Engineer: The target is a STAS domain-containing protein from Geodermatophilus, possibly just one domain of it: MLHTHDRALVATLDRSAGTIRVSGHLTSLGADLVRGTADQLRSDGHLRVTLDVRGVRAADDEGWAVLRELHRDFRRDGGELLIRG

The starting antibody Fv is: VH: QVQLVQSGAEVKKPGSSVKVSCKASGGTSVAEVIGWVRQAPGQGLEWVGSVIIGLEIANYARKFQGRVTITADKSSNIAYMELTSLRFEDTAVYYCARIPGRDEDDSDPNSDKGLDVWGQGTTVTVSS VL: QSALTQPPSASGSPGQSVTISCTGTYNDGEKYGTVSWYQQHAGKVPKLMIFEDSKRPSGVPDRFSGSKSGNTASLTVSGLQAEDEADYYCSSHVISDNTYVFGGGTKLTVL

Folding the sequences together gives this model.
């Protein structure tokens, strides 16, 4: 985990479907990028955003915490973040 | 190799709650999902919901929304399913099962690896 | 509640082939992912036989094959053997709400 923080999180965006698909190593920096992308999809009108994390091979606790916060924030704001593992 | 071991059988009264555990051992996956599937006597398989162990975030089938809580303790690698306000119709075998993570060869976003490892099942009997 | 329809039963003689269908009811707001198939012998836990429409897990004999065309997936069991007698379930991911659905099951009898 620690020695893998150099590998970038790779994200694929399907803007029409409102889907973010990620792979690689989920650090807090990578998770912040995902948050910004999800927030942009929501502001573009996607009440439901799908985040596919099946390709994540490693994650630190801070990366997970960002995603948990994002999930809660979507629900509080009347939307939904569907996280597919 | 991955193994899922569930808690023992339960006999419950209507209106009470049950909490079934599912311990995963023999492997570690960052984005593994533990799903819960039930089967009433003589009936088919029915999806209850799931949890992503590392995130401790759950998703529920619509039928069970409001009555089921699925949680995980990622430090012990145990998933839990709690079903409340039990009815006679909740009598079933409750299975946990794993959906493995995605490998790099999987280019189809709609692709699904299925439930490749199953627990032994936990019989929940609701009777008065 | 199953949105995947299977015949309730199927049968064949030893050595023959049997095909079990799995047809989804489809609406514009819901899409299904790839199909998996499970075998369940009486009193036993289900076993994954096919995933991603047509792939076999390690240890599953190649006489089990899967395919999908349109809204219909098929499981074909060739060279039918007595131990193939079991219940068979199809399943798919419901993409719109991140849940799964199972077909009602097919009881395969070996005559």
């Amino acid at each position: 985990m620690l020695h893998t923080h150099d590998r970038a999180l790779v994200a694929t965006l399907d803007r029409s479907a409102g889907t973010i698909r990620v792979s690689g190593h989920l650090t807090s920096l990578g998770a912040d990028l995902v948050r910004g992308t999800a927030d942009q999809l929501r502001s573009d009108g996607h009440l439901r955003v799908t985040l596919d994390v099946r390709g994540v091979r490693a994650a630190d606790d801070e990366g997970w915490a960002v995603l948990r916060e994002l999930h809660r924030d979507f629900r509080r704001d009347g939307g939904e973040l569907l996280i597919r593992g | 190799q991955v193994q899922l071991v569930q808690s023992g059988a339960e006999v419950k009264k209507p209106g009470s709650s049950v909490k079934v555990s599912c311990k995963a051992s023999g492997g570690t996956s960052v984005a593994e999902v533990i799903g819960w599937v039930r089967q009433a006597p003589g009936q088919g398989l029915e999806w209850v919901g799931s949890v992503i162990i590392g995130l401790e975030i759950a998703n529920y089938a619509r039928k069970f929304q409001g009555r089921v809580t699925i949680t995980a303790d990622k430090s012990s690698n145990i998933a839990y399913m709690e079903l409340t306000s039990l009815r006679f119709e909740d009598t079933a075998v409750y299975y946990c099962a794993r959906i493995p993570g995605r490998d790099e060869d999987d280019s189809d976003p709609n692709s699904d690896k299925g439930l490749d490892v199953w627990g032994q099942g936990t019989t929940v009997t609701v009777s008065s | 509640q199953s949105a995947l329809t299977q015949p309730p039963s199927a049968s064949g003689s030893p050595g023959q082939s049997v095909t079990i269908s799995c047809t989804g009811t489809y609406n514009d707001g819901e899409k299904y992912g790839t199909v998996s198939w499970y075998q369940q012998h009486a009193g036993k836990v289900p076993k994954l036989m096919i995933f991603e429409d047509s792939k076999r897990p390690s240890g599953v004999p190649d006489r089990f094959s899967g395919s999908k065309s349109g809204n219909t997936a098929s499981l074909t069991v060739s060279g039918l053997q007595a131990e193939d007698e079991a219940d068979y379930y199809c399943s798919s991911h419901v993409i719109s709400d991140n849940t799964y659905v199972f077909g009602g099951g097919t009881k395969l009898t070996v005559l």

Where do they meet?

Analyst: The site spans helical W64, L67, R68 and H71, strand residues including R21, R48, I83 and R84, and loop residues including V53, R54, R57 and G85. Numbering is sequential along each chain, and residues not marked heavy or light are the target's. Structures and outcomes are all computed, not measured, with each effect drawn from comparing predicted interfaces.

Engineer: Assume heavy L55→I + light I95→Y + light N98→S are introduced. Is binding predicted to drop?

Analyst: No, it's predicted to stay level. Light Y95 gains a hydrogen bond to R84, but heavy I55 loses contact with I83, and light S98 gives up a bond to the I83 backbone. Gains and losses may cancel. The starting design remains the parent sequence.

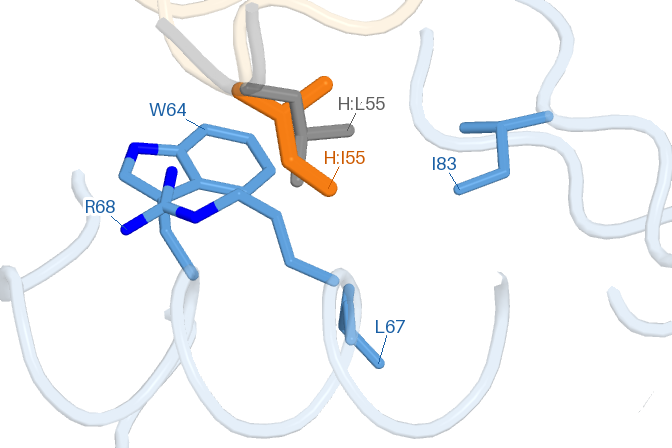
Heavy L55→I near W64, L67, R68 and I83, with the old side chain gray, the new one orange and target residues blue. Throughout, dashed lines are the polar contacts of just the one model drawn; only those that persist from model to model count as bonds in the text.

Engineer: Does heavy G54→R + heavy R102→K + light G33→A strengthen the modelled hold?

Analyst: Yes, and this becomes the parent sequence. Heavy R54 adds contact with W64, and light A33 brushes R84. Heavy K102 loses the arginine's salt bridge to D52 and trades like-charge neighbors R21 and R54 for R57. No replacement can be credited individually.

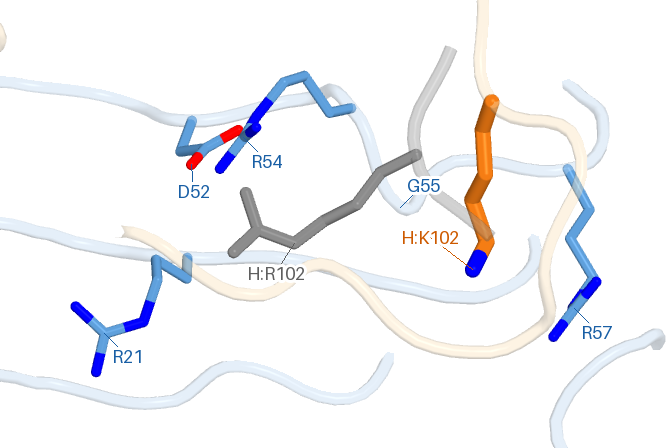
Heavy R102→K with R21, D52, R54, G55 and R57.

Engineer: Which way does predicted affinity move with light H93→Y + light D97→S?

Analyst: Upward, so both join the parent sequence. Light Y93 lies against R84 as histidine did, while light S97 loses a faint contact with R48. An aromatic face can suit arginine's flat guanidinium group, but the contacts don't explain the gain.

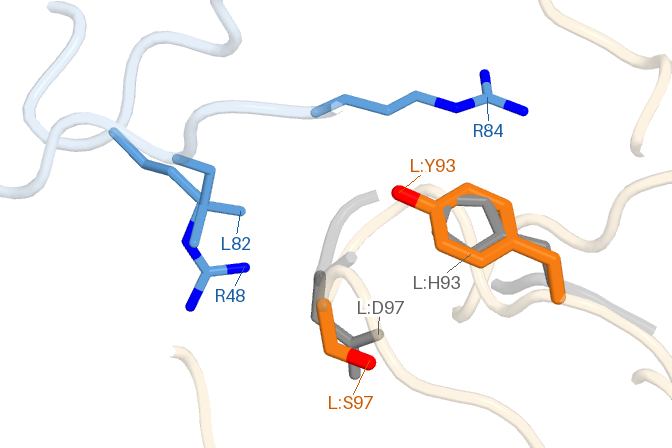
Light H93→Y + light D97→S with R48, L82 and R84.

Engineer: Is the heavy N59→R + light N98→V variant predicted to bind worse than the parent sequence?

Analyst: No, they're comparable, and neither replacement is kept. Heavy R59 forms a salt bridge with E80, but light V98 cannot make asparagine's hydrogen bond to the I83 backbone, perhaps an even exchange.

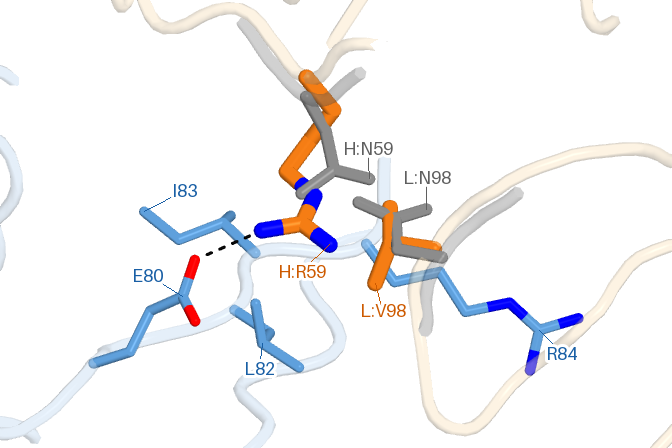
Light N98→V + heavy N59→R with E80, L82, I83 and R84.

Engineer: Suppose we introduce heavy V30→Q + heavy I52→W + heavy G101→Q. Is binding predicted to fall?

Analyst: Yes, sharply. Heavy W52 reaches beyond I83 to V53, W64 and G85, but heavy Q30 loses valine's fit against R57, A58 and W64, and heavy R54 loses its backbone bond to R68. Extra bulk apparently fails to compensate.

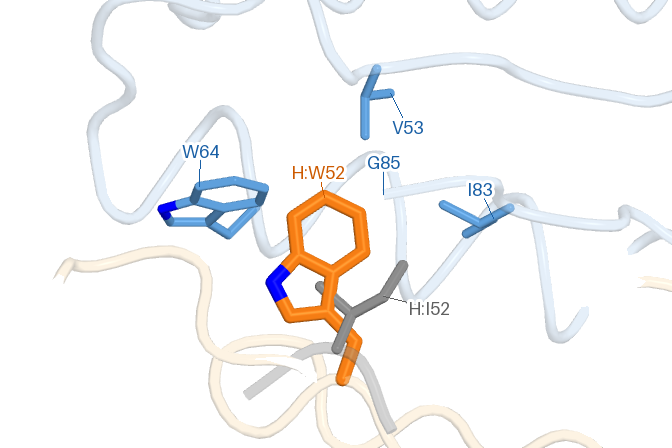
Heavy I52→W with V53, W64, I83 and G85.

Engineer: Does heavy G101→E + heavy D103→S + light Y93→M tighten predicted binding?

Analyst: No, it gets far weaker. Neither new heavy residue keeps a steady contact, light M93 only skims R84, and light N98 loses its bond to I83. Acid placed near this basic surface finds no partner here.

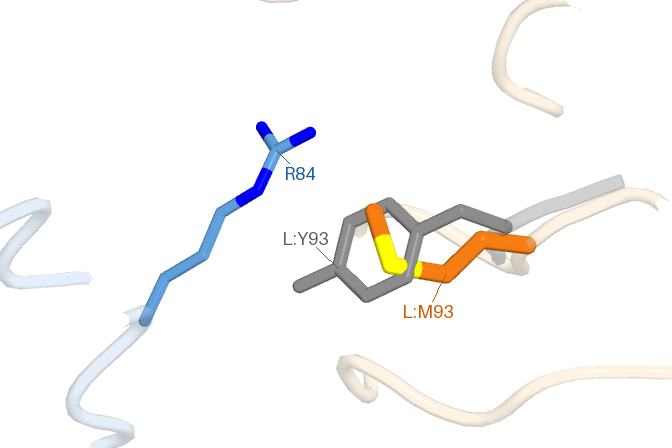
Light Y93→M beside R84.

Engineer: Where does computed affinity go with heavy S107→D?

Analyst: Nowhere much, so serine stays. It grazes R21 and R54, whereas aspartate grazes only R21, without a salt bridge.

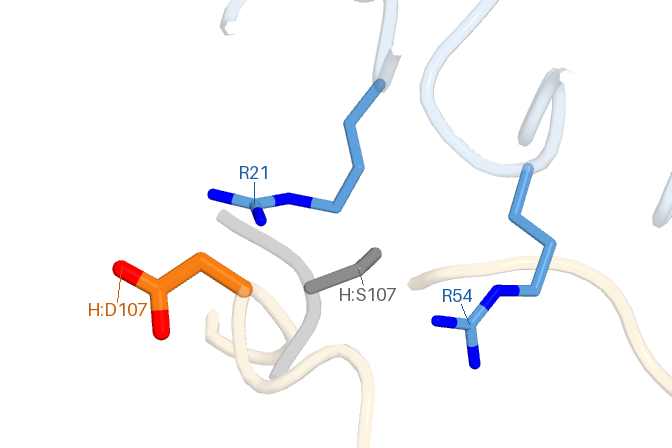
Heavy S107→D near R21 and R54.

Engineer: Is heavy A31→I worse than the parent sequence in the predictions?

Analyst: No, it's better, and is carried forward. Alanine hardly reaches V53, W64 and G85, while isoleucine nestles against all three and V56. This lone replacement probably works by filling a hydrophobic hollow.

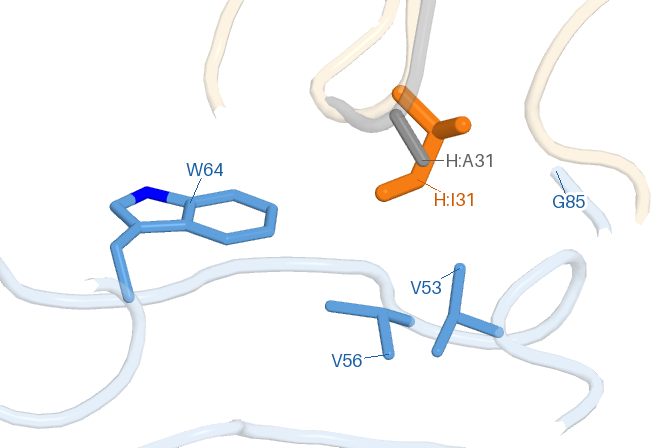
Heavy A31→I with V53, V56, W64 and G85.

Engineer: Assume heavy I31→L + heavy D112→N. Is binding expected to drop?

Analyst: Yes, it's predicted to drop. Leucine branches farther from the backbone and misses V56. Heavy N112 stays marginally in touch with R84 but lacks the negative charge. Either difference could matter.

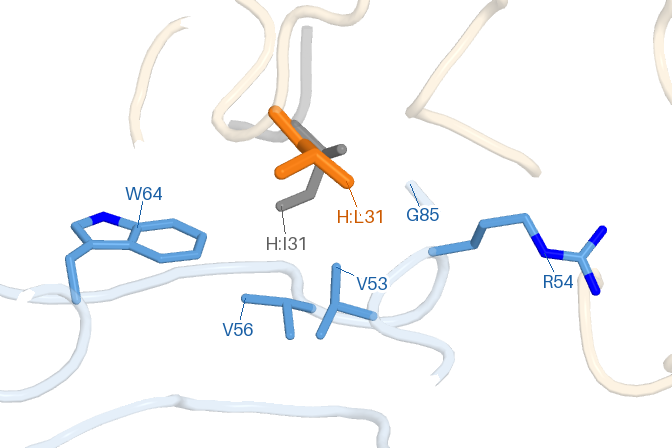
Heavy I31→L with V53, R54, V56, W64 and G85.

Engineer: Does heavy I31→W + heavy L55→M + light Y93→N improve the modelled grip?

Analyst: No, it weakens greatly. Heavy W31 bonds to the V56 backbone but leaves G85, heavy M55 keeps leucine's partners and adds R68, and light N93 swaps ring contact for a hydrogen bond to R84. Backbone bonds from heavy S107 to R21 and heavy S111 to R84 vanish, suggesting a disturbed fit.

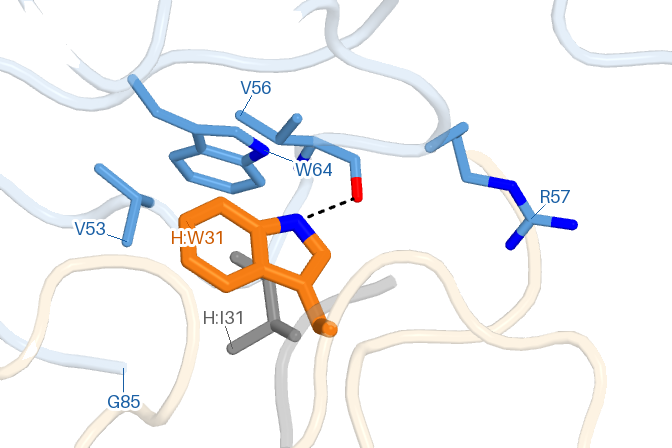
Heavy I31→W with V53, V56, R57, W64 and G85.

Engineer: In which direction does heavy D108→N + light Y93→N + light S96→G send predicted affinity?

Analyst: Downward. Heavy N108 and light G96 lose backbone hydrogen bonds to R54 and R48 respectively, and light N93 scarcely meets R84. Contacts with three arginines loosen together, so the cause may be shared.

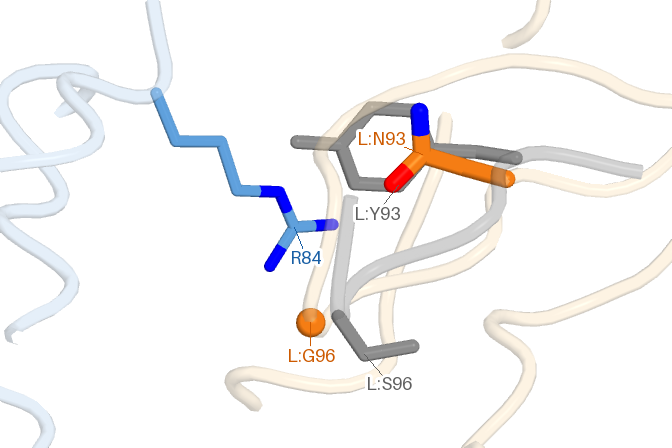
Light S96→G + light Y93→N, with R84 drawn.

Engineer: Is the heavy L55→R variant a poorer predicted binder than the parent sequence?

Analyst: Yes, far poorer. Leucine sits among W64, L67 and I83, whereas the variant has no reliable pose, leaving its contacts unknown. A charge in that greasy patch, close to R68, is probably costly.

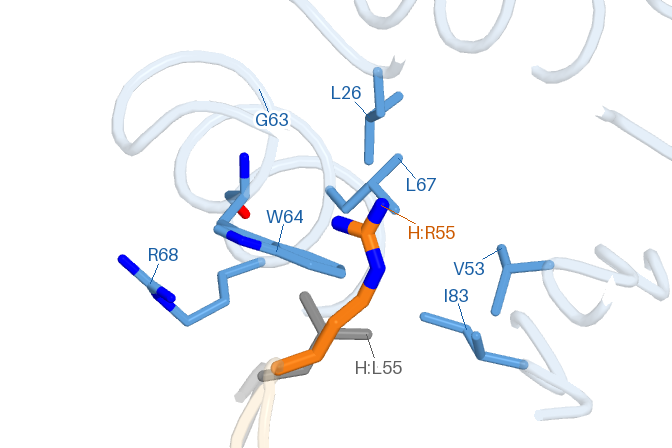
Heavy L55→R, laid onto the parent sequence's pose, with L26, V53, G63, W64, L67, R68 and I83.

Engineer: Say heavy N59→A + heavy S111→T go in. Is binding predicted to decline?

Analyst: No, it's predicted to hold level, and the parent sequence stands. Heavy A59 loses only faint contacts with E80 and L82. Heavy T111 preserves the bonds to R54 and R84, which use its backbone and so plausibly tolerate the added methyl.

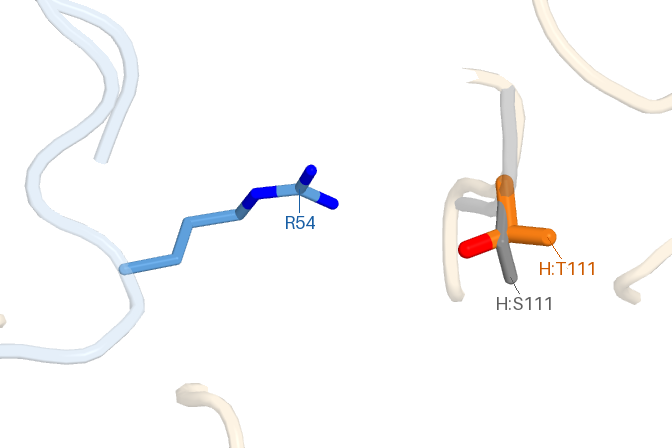
Heavy S111→T beside R54.

Engineer: Does heavy D108→H strengthen computed binding?

Analyst: No, it stays roughly where it was, so aspartate remains. Backbone bonds from this position to R54 and from heavy S107 to R21 disappear, while heavy P109 gains contact with R21. Those bonds seem dispensable here.

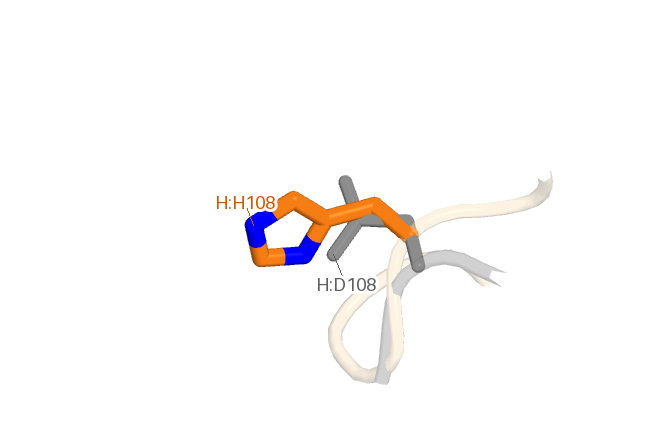
Heavy D108→H, with no target residue close enough to draw.

Engineer: How does predicted affinity shift with heavy K102→R?

Analyst: It stays about level, and lysine is retained. Arginine rests more fully against R54, but heavy S107 loses its bond to R21. This reversal suggests the earlier gain owed more to heavy G54→R or light G33→A, though the background has since changed.

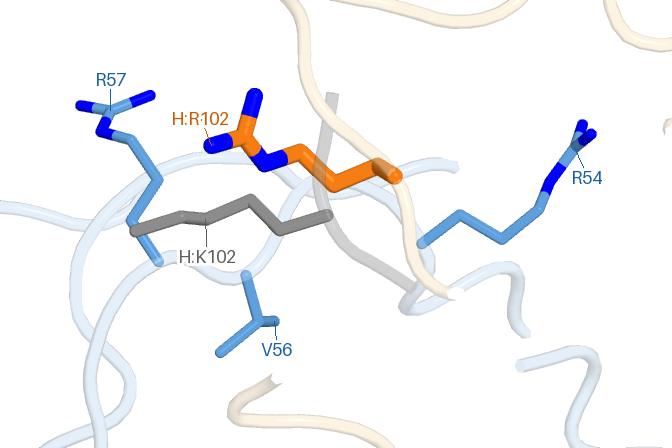
Heavy K102→R with R54, V56 and R57.

Engineer: Is heavy V30→Y + heavy I52→T predicted to be worse than the parent sequence?

Analyst: Yes, much worse. Heavy Y30 keeps valine's partners and bonds to the A59 backbone, while heavy T52 leaves I83 and bonds to the G85 backbone. Lost hydrophobic contact may matter, but the contacts don't readily explain so large a fall.

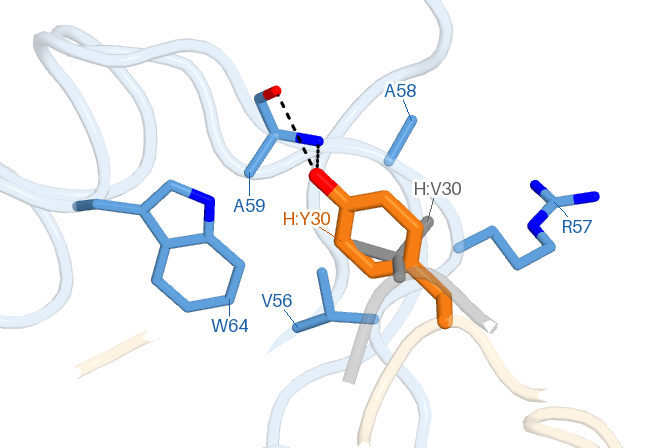
Heavy V30→Y with V56, R57, A58, A59 and W64.

Engineer: Assume heavy I31→L + heavy I52→F. Does predicted binding drop?

Analyst: Yes. Heavy F52 spreads onto V53, W64 and G85, while heavy L31 loses V56, W64 and G85, and heavy V30 loses R57 and A58. The ring may crowd its neighbors out.

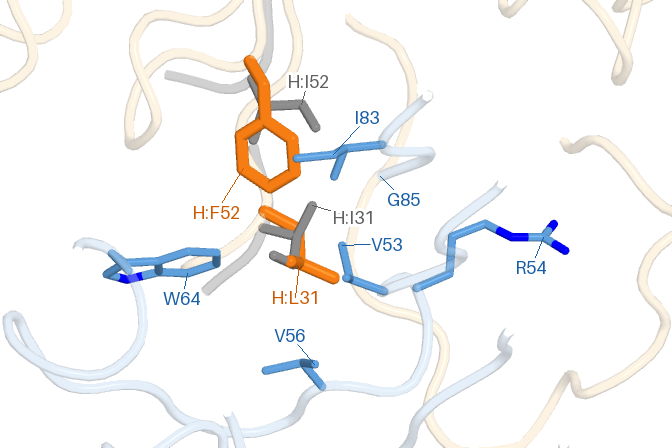
Heavy I31→L + heavy I52→F with V53, R54, V56, W64, I83 and G85.

Engineer: Which design comes out best overall?

Analyst: The one carrying heavy A31→I + heavy G54→R + heavy R102→K + light G33→A + light H93→Y + light D97→S. It has a confidently modelled interface and is predicted to bind far better than the start: VH: QVQLVQSGAEVKKPGSSVKVSCKASGGTSVIEVIGWVRQAPGQGLEWVGSVIIRLEIANYARKFQGRVTITADKSSNIAYMELTSLRFEDTAVYYCARIPGKDEDDSDPNSDKGLDVWGQGTTVTVSS VL: QSALTQPPSASGSPGQSVTISCTGTYNDGEKYATVSWYQQHAGKVPKLMIFEDSKRPSGVPDRFSGSKSGNTASLTVSGLQAEDEADYYCSSYVISSNTYVFGGGTKLTVL

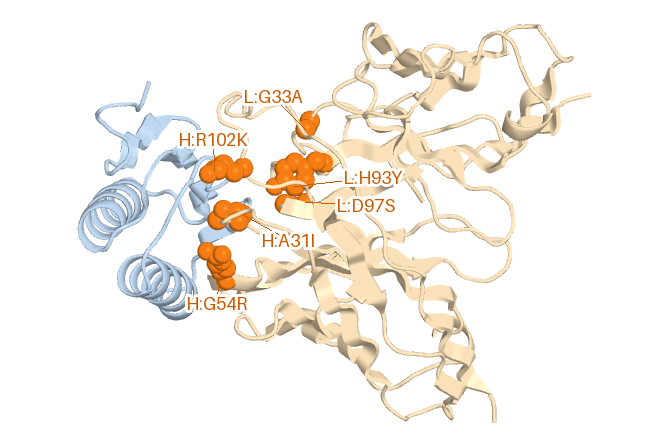
The whole final complex, target pale blue and binder pale orange, with side chains that differ from the start as orange spheres.

Engineer: What does this target want from a binder?

Analyst: The predictions favor aliphatic side chains on its hydrophobic patch. Heavy I31 against V53, V56, W64 and G85, and heavy L55 against W64, L67 and I83, have the clearest support. Heavy V30 and heavy I52 flank them, and every design altering either fares worse, though always with other replacements present.

The predictions also favor light Y93 against R84, with the same caveat. Backbone bonds from heavy S111 to R54 and R84 and from light S96 to R48 complete the interface, along with light N98's bond to I83. Heavy positions 59, 102, 107 and 108 tolerate the alternatives tried.

Avoid arginine at heavy 55, be wary of large rings at heavy 30, 31 and 52, and don't expect an added hydrogen bond or salt bridge to guarantee better predicted binding.